Mutating a minibinder against a dinitrogenase cofactor biosynthesis protein

The target is a dinitrogenase iron-molybdenum cofactor biosynthesis protein from Chloroflexota, possibly a single domain of it: MRIAVASSDGKVVNQHFGKAGRFLIYDVQGDTITYRETRENAPACGGGGEGEGHDEDALARAIALISDCEAVICARIGMGAYDELLGHGILPFEARDLIEPAIRTYLNYKRAVERVDERGKR

The starting binder has 93 residues: QEKKEKKKRALEKLRELFLKYVEEVKKNGGKFYIKIEDEDGKEKEYTTEEILKKLEKALKKKNYSAFDYIMNRFFADKELFEKFLKFLEKKLQ

Modelled complex:
Amino acid sequence: MRIAVASSDGKVVNQHFGKAGRFLIYDVQGDTITYRETRENAPACGGGGEGEGHDEDALARAIALISDCEAVICARIGMGAYDELLGHGILPFEARDLIEPAIRTYLNYKRAVERVDERGKR
Amino acid sequence: QEKKEKKKRALEKLRELFLKYVEEVKKNGGKFYIKIEDEDGKEKEYTTEEILKKLEKALKKKNYSAFDYIMNRFFADKELFEKFLKFLEKKLQ
Repeated sequence: MRIAVASSDGKVVNQHFGKAGRFLIYDVQGDTITYRETRENAPACGGGGEGEGHDEDALARAIALISDCEAVICARIGMGAYDELLGHGILPFEARDLIEPAIRTYLNYKRAVERVDERGKR
Repeated sequence: QEKKEKKKRALEKLRELFLKYVEEVKKNGGKFYIKIEDEDGKEKEYTTEEILKKLEKALKKKNYSAFDYIMNRFFADKELFEKFLKFLEKKLQ
């Protein structure tokens, strides 16, 4: 599975989804968490670029940037972004922790959601 | 669109079951503590009863972010999560 993390320092989940200048991409297989790359969300800064830098464009760019991820972990995710992420098949998850613990907490959350999802089909 | 709605329903069900679990722990005289970081970065411990009150208040106000924050702090504790997972498995039999 692939997970995007909003972090400014590569250590802590500390960025709001709408203000994240970059996403760190992790691959998770079993208990193994592997950093893959950092994806820059440059026009999110909006300064001096030709992009509008407004919320609509920034949201669409961020979602496109992480469209291959099953989840995104941020310190905060606004309601509008939350809805859009779910609509694109990206599970939003709020955490303010070191990156690896936050990913492991997400894995627990995912396990619980999947158990309920299987039950809900009954 | 159909996948989005299924995911939303699963999340709503998870919140219901988590609330029921906390209610059962309290009713059976069980206790757990969750550490939640305040604005100053200091951790404060909350009892089972305090957590239940916070969860009920969050749901009544439809403040799902506040609810999920508490639930996710619970899930961060390995021992607490495993007990909840056993509860889920029993409920889903």

The site spans two helical stretches of the target, around Tyr82 and from Thr105 to Arg119, and the strand and loops between them. Binder helices 1, 3 and 4 cover it. All structures and effects on binding are computed estimates, and none has been measured. Each round mutates the template, the best binder so far.

Round 1. S65A+A76M+F81W+L88H alters binder residues that hydrogen-bond to target Glu94 (Ser65) or pack against Thr105 (Ala76), Asn108 and Arg111 (Phe81) and Ala112 (Leu88). Were the binder to take these on, the predicted result would be a large loss of binding. Met76 keeps its contact, but Ala65 loses the hydrogen bond, Trp81 shifts to target Ala112 and His88 disengages. Disturbed helix 4 packing may contribute, though no mutation is isolated.

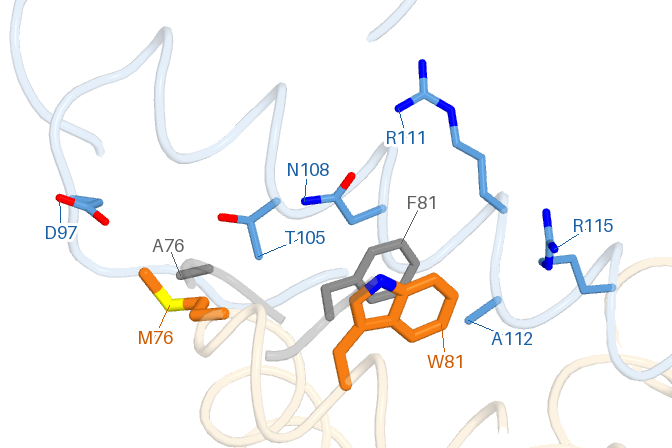
F81W and A76M near target Thr105, Asn108, Arg111 and Ala112, with old side chains gray, new ones orange and target residues blue. Dashes in these pictures mark polar contacts in a single prediction; the discussion ignores those that don't recur across predictions.

Round 2. E49K+F81L changes Glu49, which has no stable target contact, and Phe81, which lies against target Asn108 and Arg111. Under this variant, the modelled interaction is disfavoured. Lys49 makes no lasting contact either, Leu81 only grazes target Thr105, and the binder shifts. Losing the aromatic ring is the likelier cause.

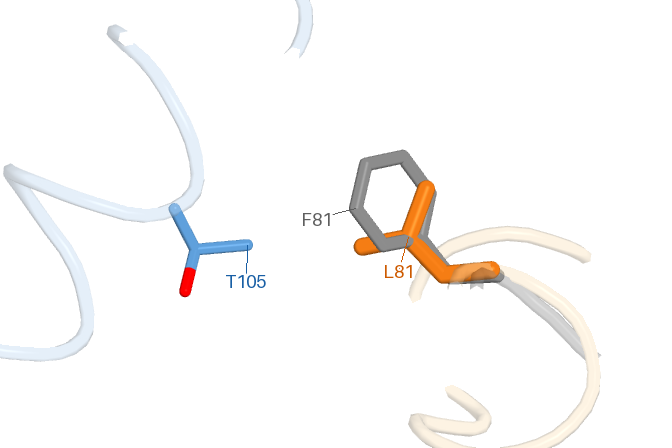
F81L near target Thr105, with the template overlaid on the variant's pose.

Round 3. E89Y+Q93D replaces Glu89, salt-bridged to target Arg115, and the unengaged terminal Gln93. With these mutations, predicted binding holds steady. Tyr89 rests against Arg115, and Asp93 brushes target Arg122. Packing may make up for the lost charge pair.

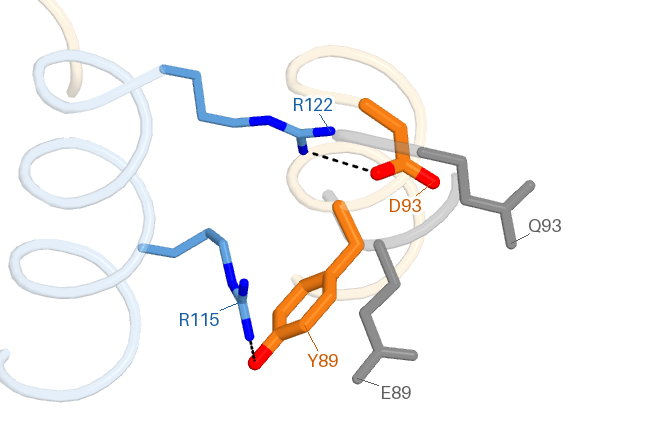
E89Y and Q93D beside target Arg115 and Arg122.

Round 4. K4P+F81L removes Lys4, which pairs with target Asp83 and touches Leu86 and Gly87, and again takes Phe81 from Asn108 and Arg111. With both in place, computed binding is weaker than for the template. The binder docks differently, with Pro4 disengaged and Leu81 scarcely reaching target Thr105. The resemblance to round 2 casts suspicion on F81L.

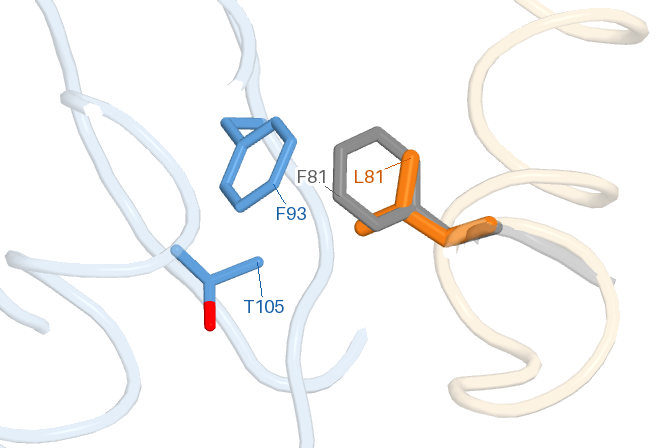
F81L near target Phe93 and Thr105, with the template overlaid on the variant's pose.

Round 5. A10L+S65I enlarges Ala10, next to target Asp117, and Ser65, hydrogen-bonded to target Glu94. When these enter the binder, predicted affinity rises. Leu10 adds target Val116, while Ile65 packs against Gly78, Met79, Tyr82 and Glu94. Both plausibly bury more nonpolar surface, although their shares cannot be separated. This variant becomes the template.

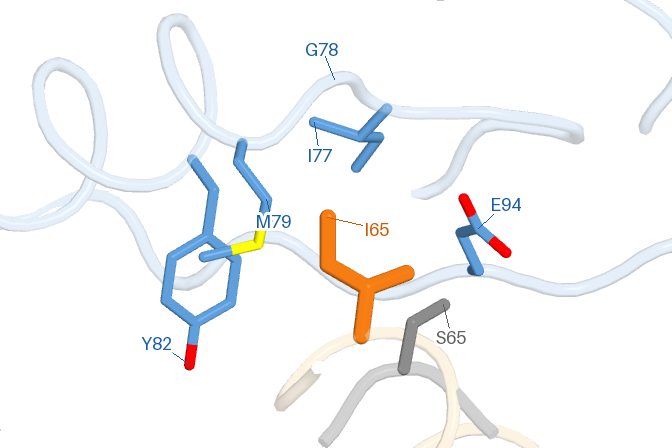
S65I among target Ile77, Gly78, Met79, Tyr82 and Glu94.

Round 6. K13Y+R73H+F81W+F84D changes Lys13 on target Val116, Arg73 paired with Asp97, Phe81 on Asn108 and Arg111, and Phe84 at the edge of Ala112. According to the structural model, the set greatly decreases binding. No reliable pose emerges, so new contacts are unknown. Losing the salt bridge or putting charge into a possibly buried position 84 could each be costly.

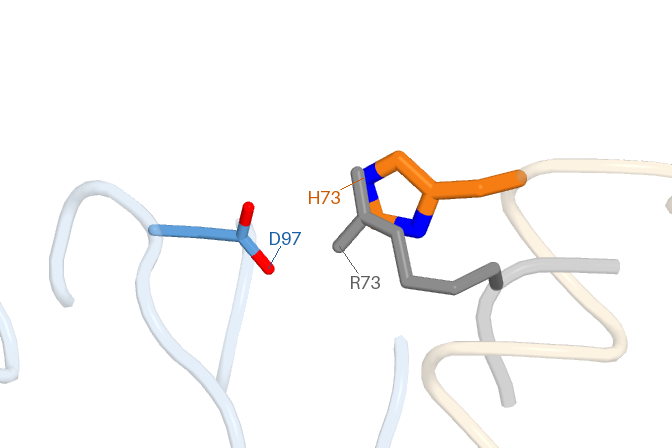
R73H near target Asp97, with the variant overlaid on the template's pose.

Round 7. D68E lengthens a helix 3 residue that hardly reaches target Tyr82 and Tyr109. Were the binder to adopt it, the expected result would be improved binding. Glu68 both hydrogen-bonds to Tyr82 and packs against it. The charge is unchanged, so the extra methylene probably supplies the needed reach. The mutation is carried forward.

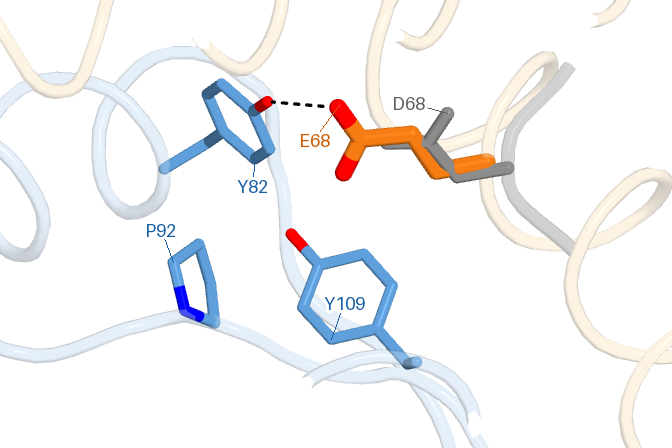
D68E near target Tyr82, Pro92 and Tyr109.

Round 8. E89D shortens the binder's acidic partner for target Arg115. Under this variant, the predicted interaction is essentially unaffected. Asp89 keeps the salt bridge, presumably because the flexible arginine accommodates either length. The template retains Glu89.

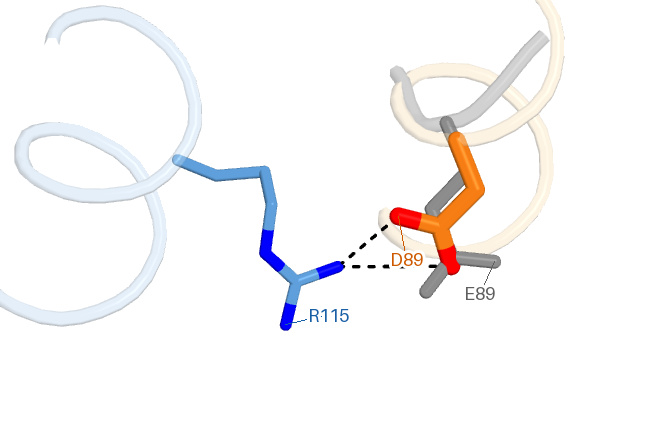
E89D beside target Arg115.

Round 9. L11E+N72D+F75I+E82A alters Leu11 on target Leu86 and Tyr109, Asn72 on Phe93, and Glu82, which skims Arg111. It also replaces Phe75, which contacts target Asn108, Tyr109 and Ala112 and makes a backbone hydrogen bond with Asn108. With these mutations, modelled binding weakens sharply, and the binder cannot be placed with confidence. Two new carboxylates facing hydrophobic surface and a lost central ring are all plausible causes.

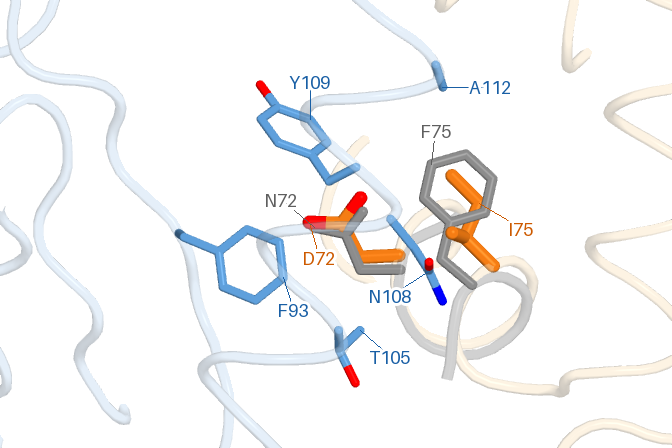
F75I and N72D near target Phe93, Asn108, Tyr109 and Ala112, overlaid on the template's pose.

Round 10. L17F+N63Q+Y64F+E82D changes Tyr64, which packs against target Met79 and Tyr82, and three binder residues that only graze Val116 (Leu17), Met79 (Asn63) and Arg111 (Glu82). With these in place, predicted binding is about the same as for the template. Phe64 preserves the packing, Phe17 and Gln63 stay marginal, and Asp82 disengages. Such conservative changes at the rim apparently matter little.

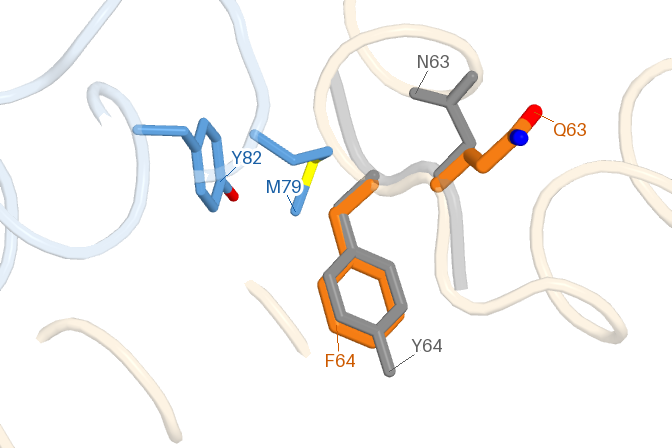
Y64F and N63Q beside target Met79 and Tyr82.

Round 11. L14R+N72D replaces Leu14, seated against target Tyr109, Ala112 and Val116, and Asn72, against target Phe93. When both enter the binder, computed affinity falls steeply, and no dependable pose remains. Each puts a charge against nonpolar surface, where shedding water is costly. N72D also appears in round 9, so L14R cannot be blamed alone.

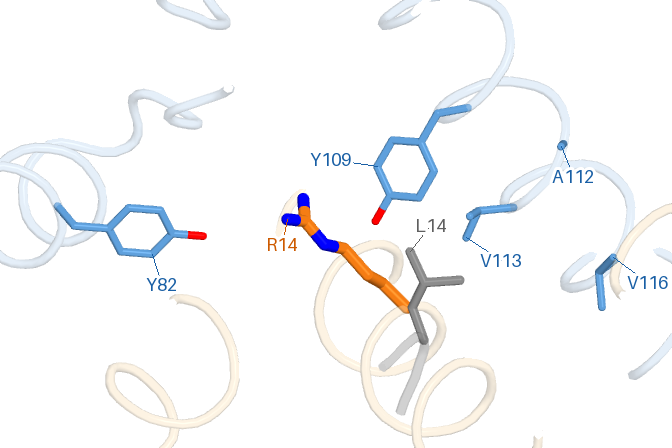
L14R near target Tyr109, Ala112, Val113 and Val116.

Round 12. Y64F removes only the hydroxyl from the binder ring lying on target Met79 and Tyr82. According to the model, it leaves binding about unchanged. Phe64 keeps both contacts, suggesting that the hydroxyl is dispensable. The template keeps Tyr64.

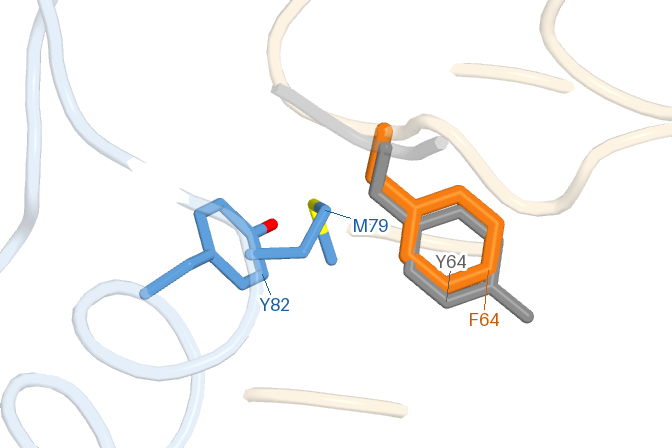
Y64F against target Met79 and Tyr82.

Round 13. E2M+K4P+K26I+K78E changes Lys4, now touching only target Gly87, and three binder residues without stable target contacts. Were the binder to take these on, the predicted result would be a gain in binding. Glu78 hydrogen-bonds to target Asn108, and binder Lys7 gains a hydrogen bond to the backbone of target Gly89. Pro4 stays on Gly87, Met2 brushes target Asp117, and Ile26 remains clear of the target. The new bonds may explain the gain, but no single mutation can be credited. All four join the template.

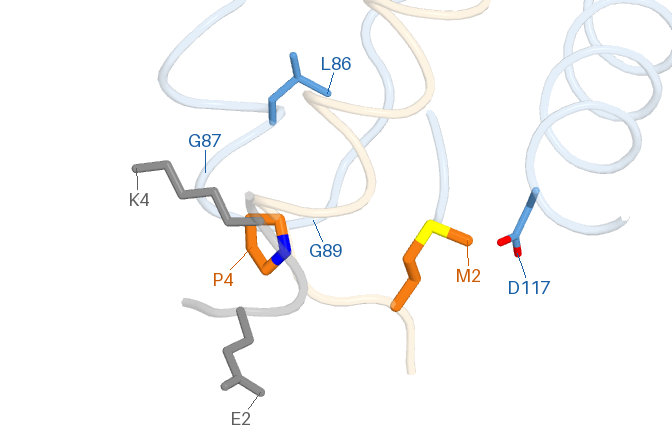
K4P and E2M near target Leu86, Gly87, Gly89 and Asp117.

Round 14. L10D+Y69R+F75K+F84V replaces Leu10 on target Val113, Val116 and Asp117, and Tyr69, which packs on Glu94 and Arg96 and hydrogen-bonds to the latter. It also changes Phe75 on target Asn108, Tyr109 and Ala112, and Phe84 at the edge of Ala112. Under this variant, the modelled interaction is strongly disfavoured, with no trustworthy pose. Three packing residues become charged, and repulsion may add to the cost, since Asp10 would face target Asp117 and Arg69 would face target Arg96.

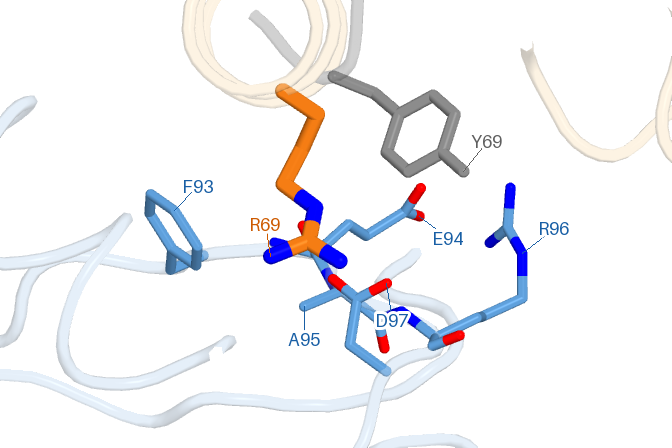
Y69R near target Glu94, Arg96 and Asp97, overlaid on the template's pose.

Round 15. E78R reverses the charge of the binder residue hydrogen-bonded to target Asn108. With it, predicted binding weakens greatly. The binder adopts another pose, in which Arg78 pairs with target Asp97. That partner may draw the binder out of position. Earlier templates tolerate Lys78, so positive charge alone does not explain the loss.

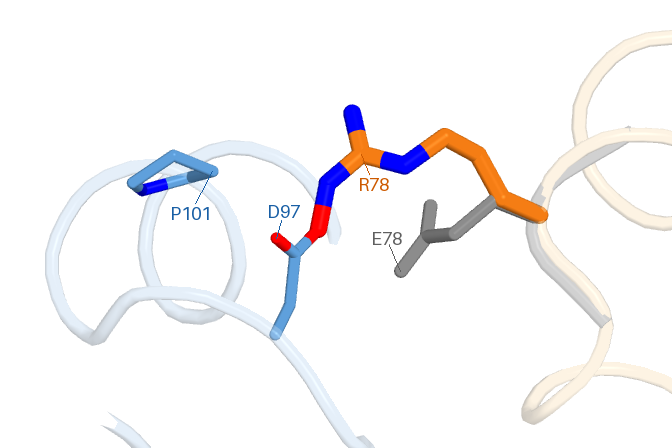
E78R near target Asp97 and Pro101, with the template overlaid on the variant's pose.

Round 16. K13R+N63L+E68P+E82Y changes Lys13 on target Val116, Asn63 near Met79, Glu68 bonded to target Tyr82, and binder Glu82, now salt-bridged to Arg111. With these in place, computed binding is far weaker than for the template, and the pose is unresolved. Proline cannot make the Glu68 hydrogen bond and may distort helix 3, though the lost salt bridge could also contribute.

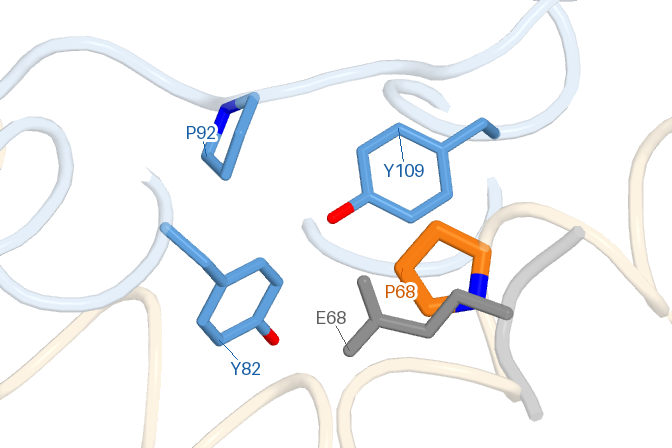
E68P near target Tyr82, Pro92 and Tyr109, overlaid on the template's pose.

Round 17. F81G strips away the side chain that packs against target Asn108 and Arg111. When it enters the binder, predicted affinity falls. Gly81 makes no stable contact, and binder Glu78 loses its bond to Asn108. Binder Leu85 gains contacts with target Arg111 and Ala112 without making up the loss. This single mutation supports a role for the ring, although glycine may also loosen helix 4.

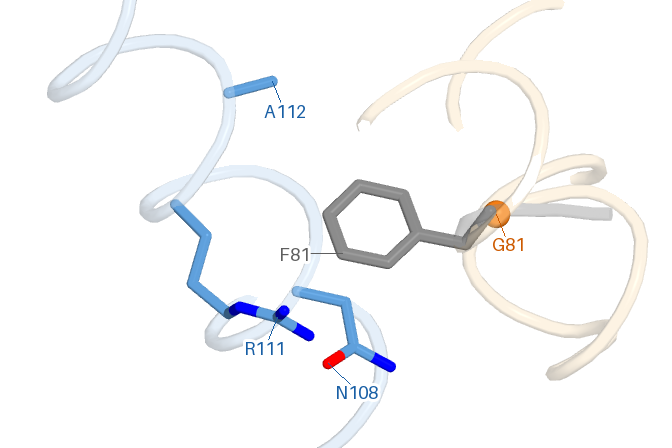
F81G near target Asn108, Arg111 and Ala112.

Round 18. K62V+N72M replaces Lys62, which skims target Met79, and Asn72, which lies on target Phe93 and Tyr109. According to the model, the pair leaves binding much as it is. Val62 stays peripheral and Met72 adds target Thr105, while contacts elsewhere are both gained and lost. Position 72 seems to accept a larger neutral side chain. The template is unchanged.

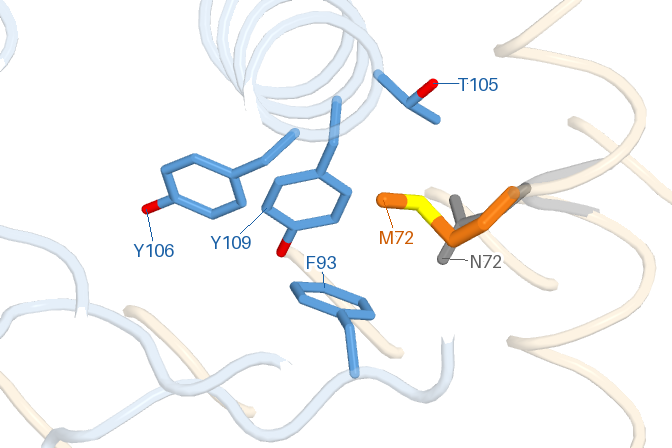
N72M among target Phe93, Thr105, Tyr106 and Tyr109.

Round 19. K13F puts a ring in place of the binder lysine resting on target Val116. Were the binder to adopt it, the expected result would be no real change in binding. Phe13 touches the same valine, which the lysine's aliphatic stem perhaps already covers adequately. Lys13 is retained.

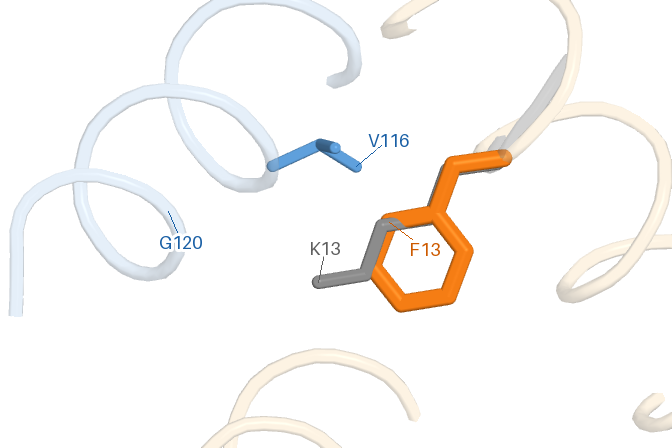
K13F near target Val116 and Gly120.

The best design comes from round 13 and carries E2M+K4P+A10L+K26I+S65I+D68E+K78E. Its modelled interface is confident, and it is predicted to bind far better than the starting binder: QMKPEKKKRLLEKLRELFLKYVEEVIKNGGKFYIKIEDEDGKEKEYTTEEILKKLEKALKKKNYIAFEYIMNRFFADEELFEKFLKFLEKKLQ

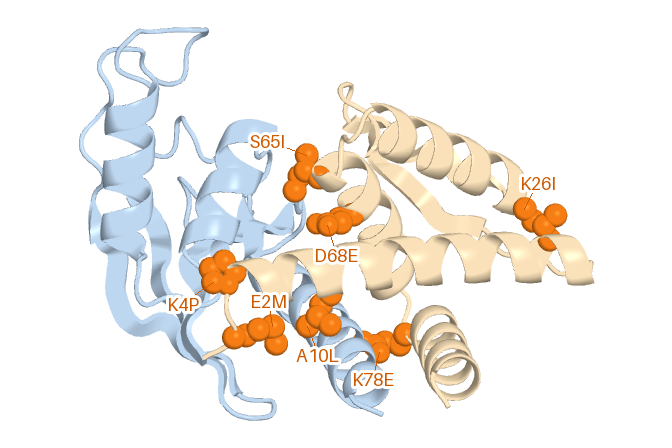
The final complex, with the target pale blue, the binder pale orange and side chains that differ from the start as orange spheres.

The predictions favor a hydrophobic centre with polar contacts around it. Binder Leu10, Leu11, Leu14, Phe75 and Leu88 cover the target helix from Tyr109 to Val116, with Phe81 beside them on Asn108 and Arg111, where neither leucine, tryptophan nor glycine appears to be a good substitute. Around target Met79 and Tyr82, the favored residues are an aromatic at binder position 64, isoleucine at 65 and glutamate at 68, long enough to hydrogen-bond. Position 72 suits a neutral residue against target Phe93. Binder Tyr69, Arg73, Glu78 and Glu82 engage target Arg96, Asp97, Asn108 and Arg111, respectively, while positions 13 and 89 tolerate some variety.

The predictions argue against arginine at binder position 78 and removal of the Phe81 ring. On the weaker evidence of combined mutations, they also disfavor proline at 68 and charges at 10, 11, 14, 69, 72, 75 or 84.